Student: The target is the cysteine-rich CPCC domain-containing protein from Paenibacillus, and the binder is a 66-residue minibinder.
Target sequence: MKHYCPVCGFPDLDEKPYIKNSEAGSFDICPCCAFHFGYNPKHTIPEYRFSWIKNGAEWLSEEDKPNDWRLEMQLKNLGITLE
Starting binder sequence: QKLSKKEKRILIKRIIKIIRKHDEIQIEKQYEENGGDIELYEELLRKMERVSTKRLVKFAERILRQ

Backbone model:
Amino acid sequence: MKHYCPVCGFPDLDEKPYIKNSEAGSFDICPCCAFHFGYNPKHTIPEYRFSWIKNGAEWLSEEDKPNDWRLEMQLKNLGITLE
Amino acid sequence: QKLSKKEKRILIKRIIKIIRKHDEIQIEKQYEENGGDIELYEELLRKMERVSTKRLVKFAERILRQ
Repeated sequence: MKHYCPVCGFPDLDEKPYIKNSEAGSFDICPCCAFHFGYNPKHTIPEYRFSWIKNGAEWLSEEDKPNDWRLEMQLKNLGITLE
Repeated sequence: QKLSKKEKRILIKRIIKIIRKHDEIQIEKQYEENGGDIELYEELLRKMERVSTKRLVKFAERILRQ
């Protein structure tokens, strides 16, 4: 089963980012935004997302980036629009 | 920027060790905060061990680049 990254909306995480509603993270690293669940503090997700977008929404693992990738479409997975 | 390929590999390994140490500390913290839940503790250890080595190396490379 695949899971969404709560930072950038990447849809194919192999592990659930967090156990229930806790800080107990998977310790996985999103291949898109590079957020490290359990290492990077959960409360920093909004500011990490903003910074990541501001810096060009760079992928950690370029080989995992879809050919027709669009930032706006991925953020819709989180209910976020860029306005 | 002046670092040789060998020096970069050494530093990446050190960064990964630091990240792993931090992760272990977080696991201990979660264990304590959840009343000594041994099943949670063991699950978190398994999750930490399952983290992709490739992604961890890439993450460390990005830290070193900065």
Every structure and binding effect discussed here is computed, not measured. What does Glu43Leu do, in the binder's helix 2?

Tutor: By the score, this mutant is practically level with the starting design, so Glu43 stays. Glu43 only grazes the target's Ile19, while Leu43 rests squarely against it. The extra greasy contact probably adds little at what seems to be the margin of the interface.

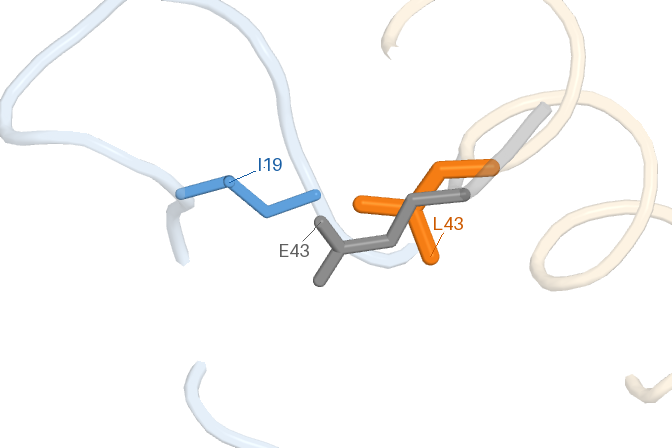
Glu43Leu in close-up, with the old side chain gray, the new one orange and the target's Ile19 blue. Dashes in these pictures mark polar contacts in a single prediction; a bond that most other predictions lack is treated as absent in the text.

Student: Next is Arg50Asp + Lys54Phe + Arg62Gln, one substitution in helix 2 and two in helix 3.

Tutor: It ranks lower than the starting design and is dropped. In that design, Arg50 forms a salt bridge with the target's Glu15 and Lys54 one with its Glu63, while Arg62 hydrogen-bonds to the backbone of Trp59 and covers Leu60. The mutant has no reliable bound model, so its new contacts are unknown. All three substitutions remove positive charge near an acidic stretch of target, which may be the trouble, but the blame can't be divided.

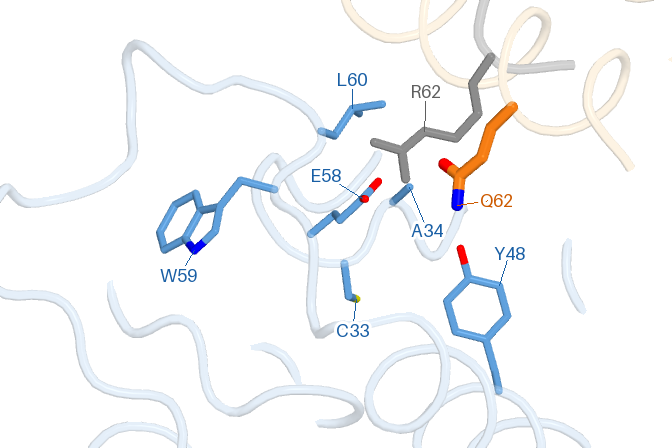
Arg62Gln in close-up, with the target's Cys33, Ala34, Tyr48, Glu58, Trp59 and Leu60.

Student: What about Arg62Lys alone?

Tutor: Predicted affinity barely moves, and Arg62 is retained. Lys62 still lies along the target's Leu60 and also reaches Ala34, but the hydrogen bond to Trp59's backbone is gone. Nearby, the binder's Arg65 lets go of the target's Glu58. Those losses would suggest a weaker mutant, so the contacts don't fully explain the tie. Perhaps the positive charge and long chain that lysine shares with arginine are enough here.

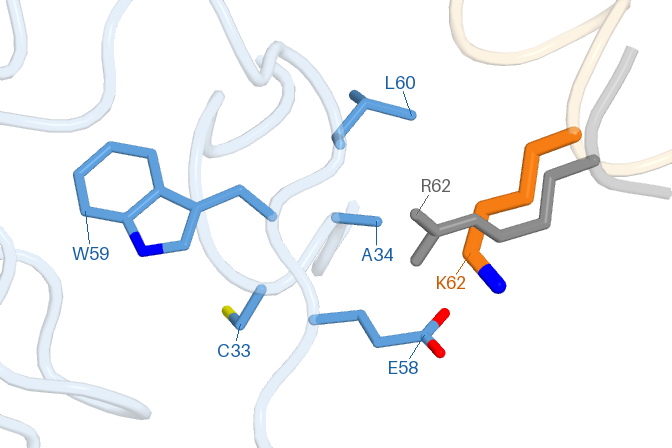
Arg62Lys in close-up, with the target's Cys33, Ala34, Glu58, Trp59 and Leu60.

Student: Now Gln1Asn + Gln26Ile + Lys58Leu: the first residue, one in helix 1 and one in helix 3.

Tutor: This mutant is superior by the score, and all three substitutions carry forward into the working design. Residue 1 has no steady target contact before or after. Ile26 stays against the target's Phe27, as Gln26 did. Leu58 keeps Leu60 and Ser61 but gives up Lys58's salt bridge with Glu63. Greasy side chains probably suit Phe27 and Leu60 better than polar ones, though the trio was only tried together.

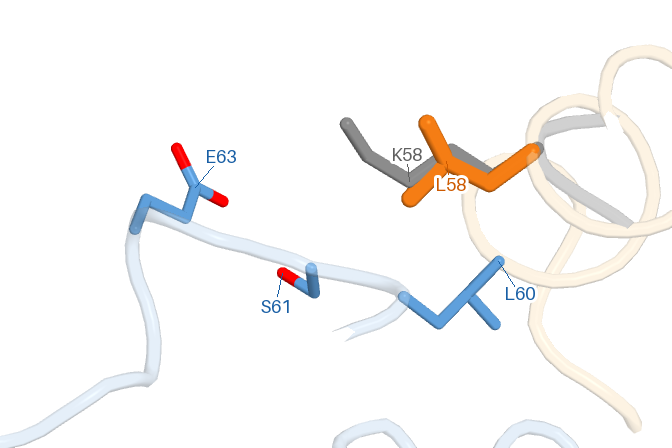
Lys58Leu in close-up, with the target's Leu60, Ser61 and Glu63.

Student: And His22Asp + Leu40Phe + Arg50Gly, in helices 1 and 2?

Tutor: Predicted affinity decreases sharply, so the working design stands. Before the change, His22 touches the target's Tyr39, Leu40 sits on Ile19, and Arg50 pairs with Glu15. No dependable pose exists for the mutant. Glycine has no side chain with which to answer Glu15, and phenylalanine is bulkier than leucine; either could hurt, and the group doesn't say which.

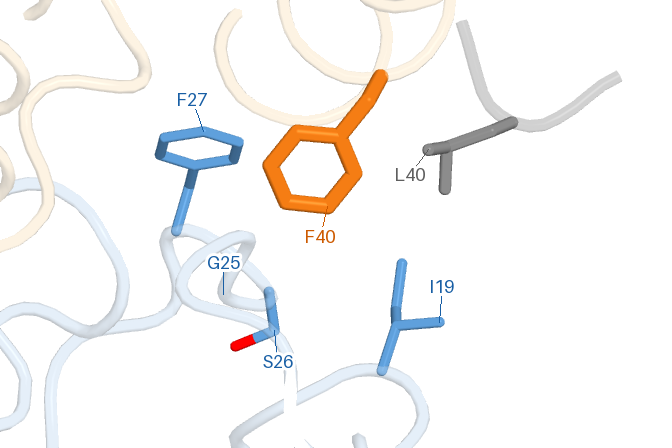
Leu40Phe laid onto the earlier design's pose, with the target's Ile19, Gly25, Ser26 and Phe27.

Student: Then Lys54Tyr + Leu56Gly + Arg65Glu, all in helix 3.

Tutor: It ranks far lower and is rejected. The working design has Lys54 bridging to the target's Glu63, Leu56 covering Ile29, and Arg65 bridging to Glu58. The mutant's bound shape can't be modelled with confidence. A likely factor is charge, since Glu65 would place a negative group near the negative Glu58, but the other two substitutions may matter as much.

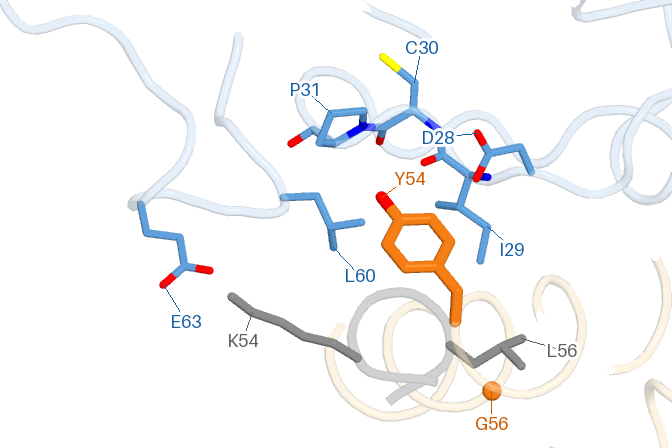
Lys54Tyr and Leu56Gly laid onto the earlier design's pose, with the target's Asp28, Ile29, Cys30, Pro31, Leu60 and Glu63.

Student: Consider Gln30Lys + Glu43Trp + Leu58Thr, one in each helix.

Tutor: By the score it is far inferior, and none of it is kept. Gln30 normally rests on the target's Ala24, Glu43 brushes Ile19, and Leu58 covers Leu60 and Ser61. Again there is no trustworthy pose to show what replaces these contacts. Thr58 is smaller and more polar than leucine, so it may cover Leu60 less well, yet the substitutions can't be separated.

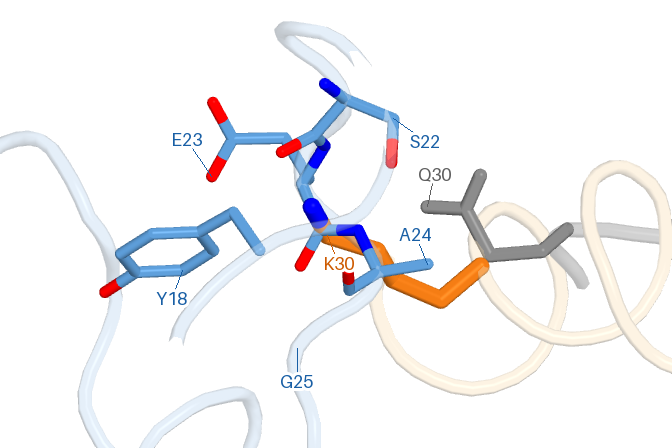
Gln30Lys laid onto the earlier design's pose, with the target's Tyr18, Ser22, Glu23, Ala24 and Gly25.

Student: How does Ile26Tyr + Met48Tyr + Leu58Val fare, again with one in each helix?

Tutor: Its predicted affinity falls a long way, and the working design is unchanged. Ile26 and Met48 both lie against the target's Phe27, and Leu58 against Leu60 and Ser61. The mutant's contacts can't be read reliably. Two bulky tyrosines may crowd the surroundings of Phe27, though aromatic character alone wouldn't rule them out, and valine's part is unknown.

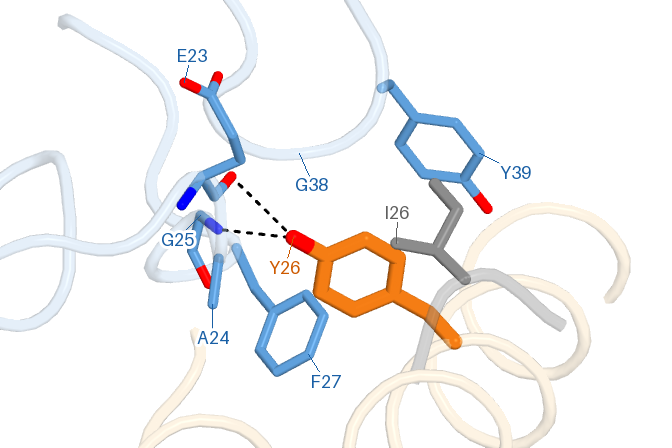
Ile26Tyr in close-up, with the target's Glu23, Ala24, Gly25, Phe27, Gly38 and Tyr39.

Student: Ile19His + Gln30Ile + Met48Pro, two in helix 1 and one in helix 2?

Tutor: This one also ranks far below the working design and goes no further. Ile19 leans on the target's Tyr39, Gln30 on Ala24 and Met48 on Phe27. With no confident model, their replacements' contacts stay unknown. Proline tends to break helices, so Pro48 is a reasonable suspect, but not a proven one.

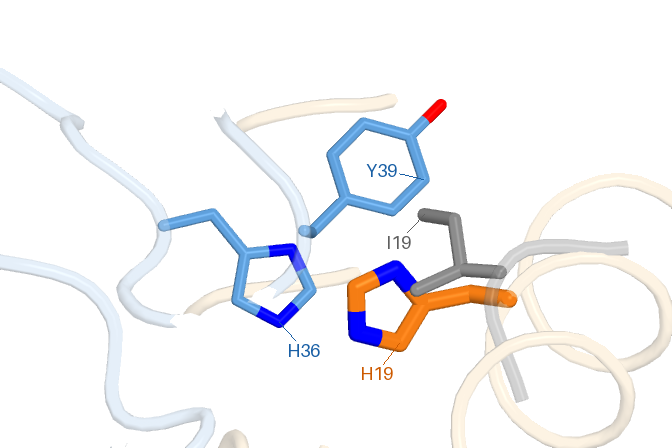
Ile19His laid onto the earlier design's pose, with the target's His36 and Tyr39.

Student: Take Ile26Val by itself, in helix 1.

Tutor: The score hardly changes, and Ile26 remains. Both side chains rest on the target's Phe27. Valine is slightly smaller but just as greasy, which probably accounts for the tie.

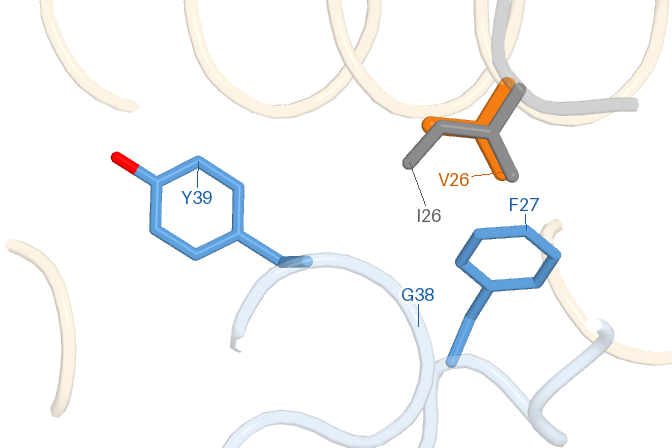
Ile26Val in close-up, with the target's Phe27, Gly38 and Tyr39.

Student: And His22Asp alone, also in helix 1?

Tutor: It comes out about even with the working design, so His22 stays for now. Asp22 keeps touching the target's Tyr39 and adds a hydrogen bond to it, while the binder's Ile26 gains contact with Tyr39 too. Against that, Phe59 loses Tyr39 and Arg62 loses Ala34. The gains and losses may simply cancel.

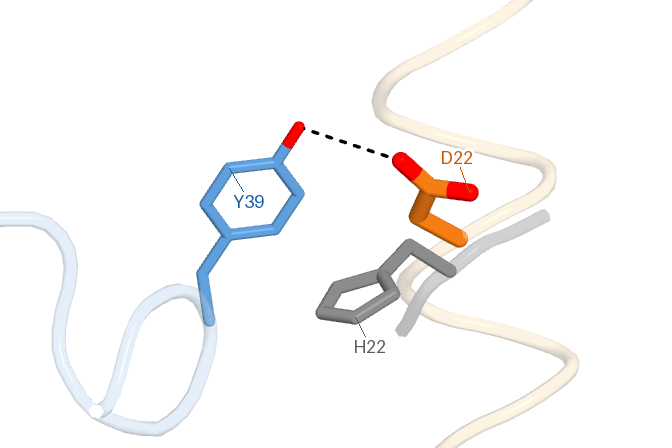
His22Asp in close-up, with the target's Tyr39.

Student: Now His22Phe + Leu40Ile + Arg65Gln, one per helix.

Tutor: The mutant is inferior by the score and is set aside. Phe22 still covers the target's Tyr39, but Ile40 has no steady hold on Ile19, which Leu40 had. Gln65 loses the salt bridge with Glu58, and Arg62 drops its own bridge to Glu58 along with its contact with Ala34. Leaving Glu58 without a charged partner probably costs something; the share due to each substitution is unclear.

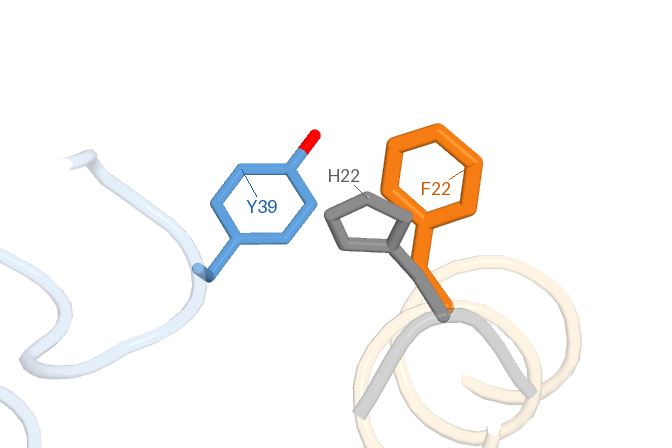
His22Phe in close-up, with the target's Tyr39.

Student: What happens with Arg50Met, in helix 2?

Tutor: Next to nothing: predicted affinity holds steady, and Arg50 is kept. Met50 merely skims the target's Glu15, so the salt bridge is lost. Elsewhere, Gln30 loses Ala24, Phe59 loses Tyr39 and Arg62 loses Ala34. One possible reason for the tolerance is that the binder's Lys47 also pairs with Glu15, leaving that charge answered.

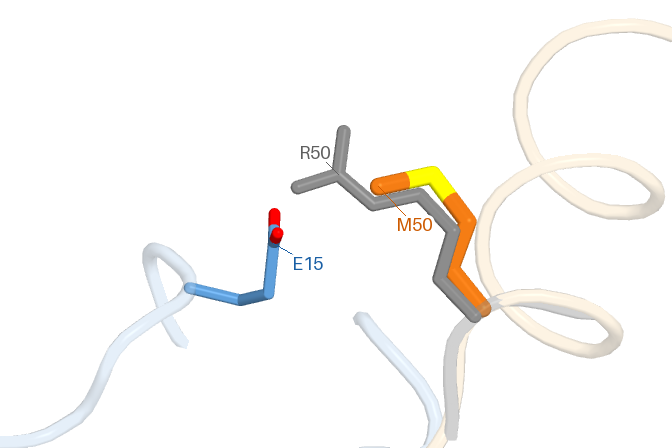
Arg50Met in close-up, with the target's Glu15.

Student: Arg55Glu, in helix 3?

Tutor: Predicted affinity drops heavily, and Arg55 stays. It forms a salt bridge with the target's Asp28, hydrogen-bonds to the backbone of Ile29, and lies against Ile29 and Pro31. The mutant yields no reliable pose. Swapping positive for negative opposite Asp28 likely turns attraction into repulsion, and here a single substitution carries the whole effect.

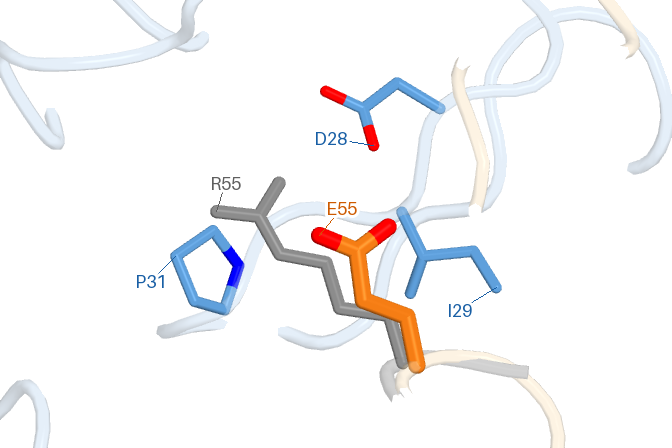
Arg55Glu laid onto the earlier design's pose, with the target's Asp28, Ile29 and Pro31.

Student: Ile19Val + Leu40Phe + Arg50Gly, in helices 1 and 2?

Tutor: It ranks much lower, and the working design is untouched. The contacts at stake are Ile19 with the target's Tyr39, Leu40 with Ile19, and Arg50 with Glu15; what replaces them can't be modelled confidently. Leu40Phe + Arg50Gly also appears in the earlier mutant with His22Asp, which fell just as badly. Since His22Asp alone is neutral, suspicion leans toward that pair, without settling which member matters.

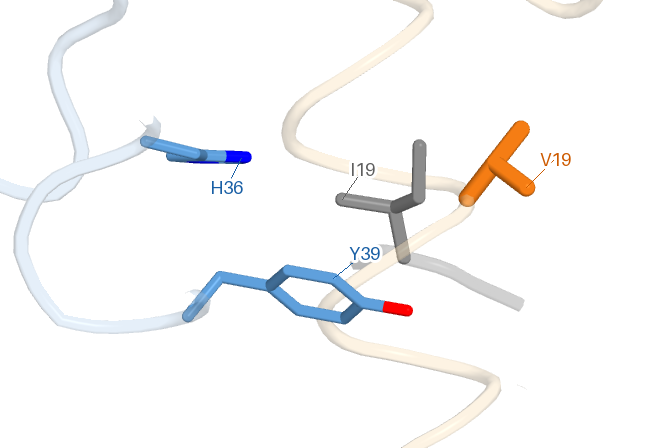
Ile19Val in close-up, with the target's His36 and Tyr39.

Student: Next, Asp23Met, in helix 1.

Tutor: This mutant is far superior by the score, and Met23 joins the working design. Asp23 rests on the target's Phe27; Met23 does too, and reaches Tyr39 as well. His22 gains a hydrogen bond to Tyr39 and Ile26 a contact with it, while Arg62 loses Ala34. A greasy side chain probably suits these two aromatic rings much better than a charged one.

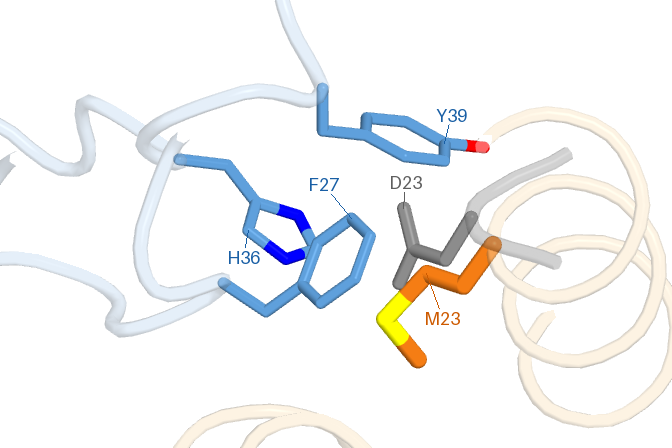
Asp23Met in close-up, with the target's Phe27, His36 and Tyr39.

Student: Arg62Phe, in helix 3?

Tutor: The ranking is essentially unaltered, so Arg62 remains. Phe62 lies on the target's Ala34 and Leu60 but loses the salt bridge with Glu58 and the hydrogen bond to Trp59's backbone. Leu56 also loses Ile29, and Arg65 loses Glu58. Greasy contact may be making up for the lost polar ones.

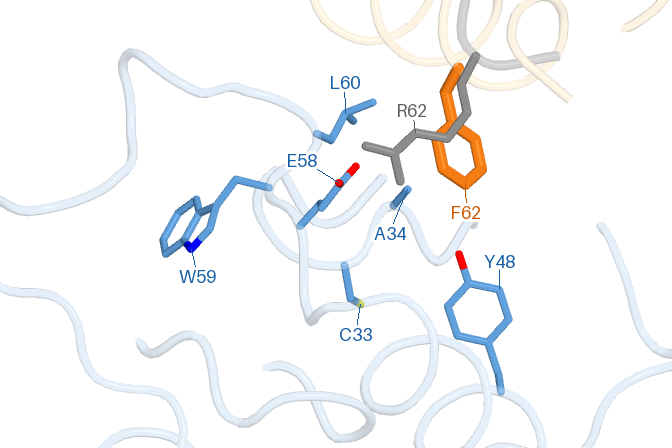
Arg62Phe in close-up, with the target's Cys33, Ala34, Tyr48, Glu58, Trp59 and Leu60.

Student: Try His22Asp again, now beside Met23.

Tutor: This time predicted affinity increases, and Asp22 is carried forward. The contacts don't explain why: both His22 and Asp22 touch the target's Tyr39 and hydrogen-bond to it, while Met23 loses Tyr39 and Ile26 loses Phe27. The same substitution is neutral beside Asp23. Two neighboring acids may repel each other, a problem that Met23 removes.

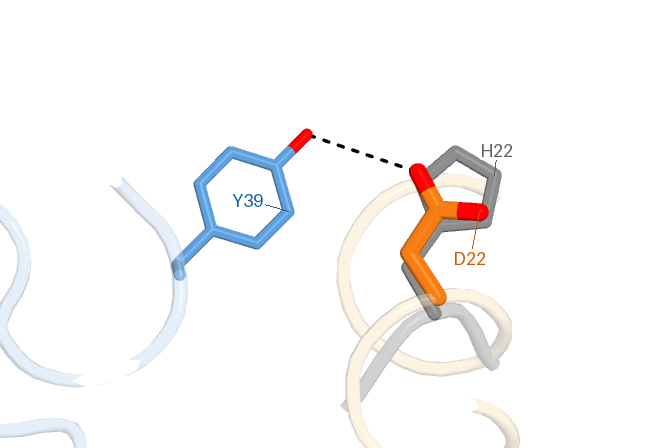
His22Asp in close-up, made in the design that carries Met23, with the target's Tyr39.

Student: And Leu44Val + Val51Leu + Lys54Met, in helix 2, the loop after it and helix 3?

Tutor: It ranks lower and is not adopted. Val44 keeps the target's Phe27 but trades Ala24 for Ile19. Leu51 moves from Phe27 to Ile29, and Met54 has no steady contact where Lys54 bridges to Glu63. Ile26 regains Phe27, but Leu56 loses Ile29. The unanswered charge on Glu63 may weigh most, though the three aren't separated.

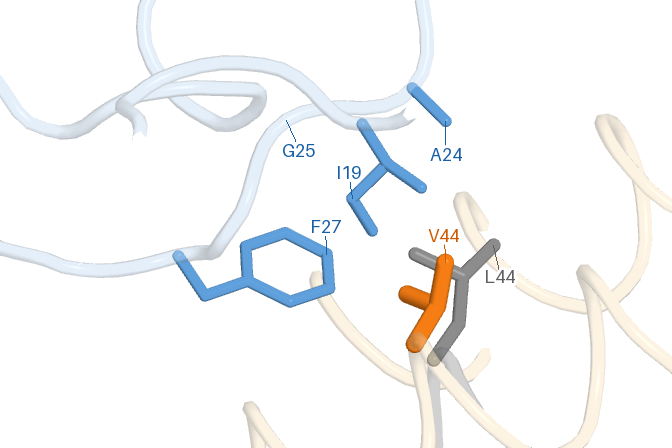
Leu44Val in close-up, with the target's Ile19, Ala24, Gly25 and Phe27.

Student: So which design stands at the end?

Tutor: The one carrying Gln1Asn, His22Asp, Asp23Met, Gln26Ile and Lys58Leu, which ranks far higher than the start.
Final binder sequence: NKLSKKEKRILIKRIIKIIRKDMEIIIEKQYEENGGDIELYEELLRKMERVSTKRLVLFAERILRQ

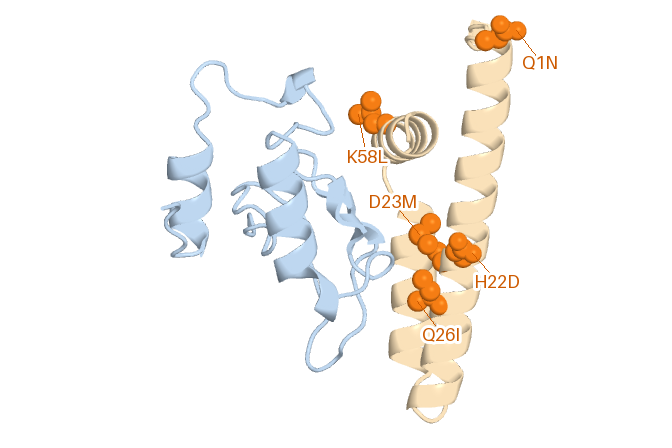
The whole final complex, with the target pale blue, the binder pale orange and the side chains that differ from the start shown as orange spheres.

Student: What does this target want from a binder?

Tutor: The predictions favor a greasy surface with positive charges around it. In helix 1, position 23 gives the clearest lesson: methionine beats aspartate against the target's Phe27 and Tyr39. Position 26 accepts isoleucine or valine, and position 22 favors aspartate only once Met23 is present. Ile19 and Ile27 add greasy contact with Tyr39 and Phe27 respectively.

In helix 2, Leu40, Leu44 and Met48 cover Ile19, Ala24 and Phe27. Changes there appear only in losing groups, so keeping them is prudent rather than proven. Lys47 pairs with Glu15, while position 50 tolerates methionine.

In helix 3, Arg55 is the charge to protect, and glutamate there is the clearest thing to avoid. Lys54 and Arg65 answer Glu63 and Glu58; mutants lacking either rank lower, but always with other substitutions present. Position 62 accepts lysine or phenylalanine, and leucine at 58 looks favorable, though only from grouped changes. Phe59, never varied, spans Ile29, Ala34, His36 and Tyr39, so a large greasy residue seems sensible there. Proline at 48 and glycine at 50 or 56 are best avoided too, with the caution that none was tested alone.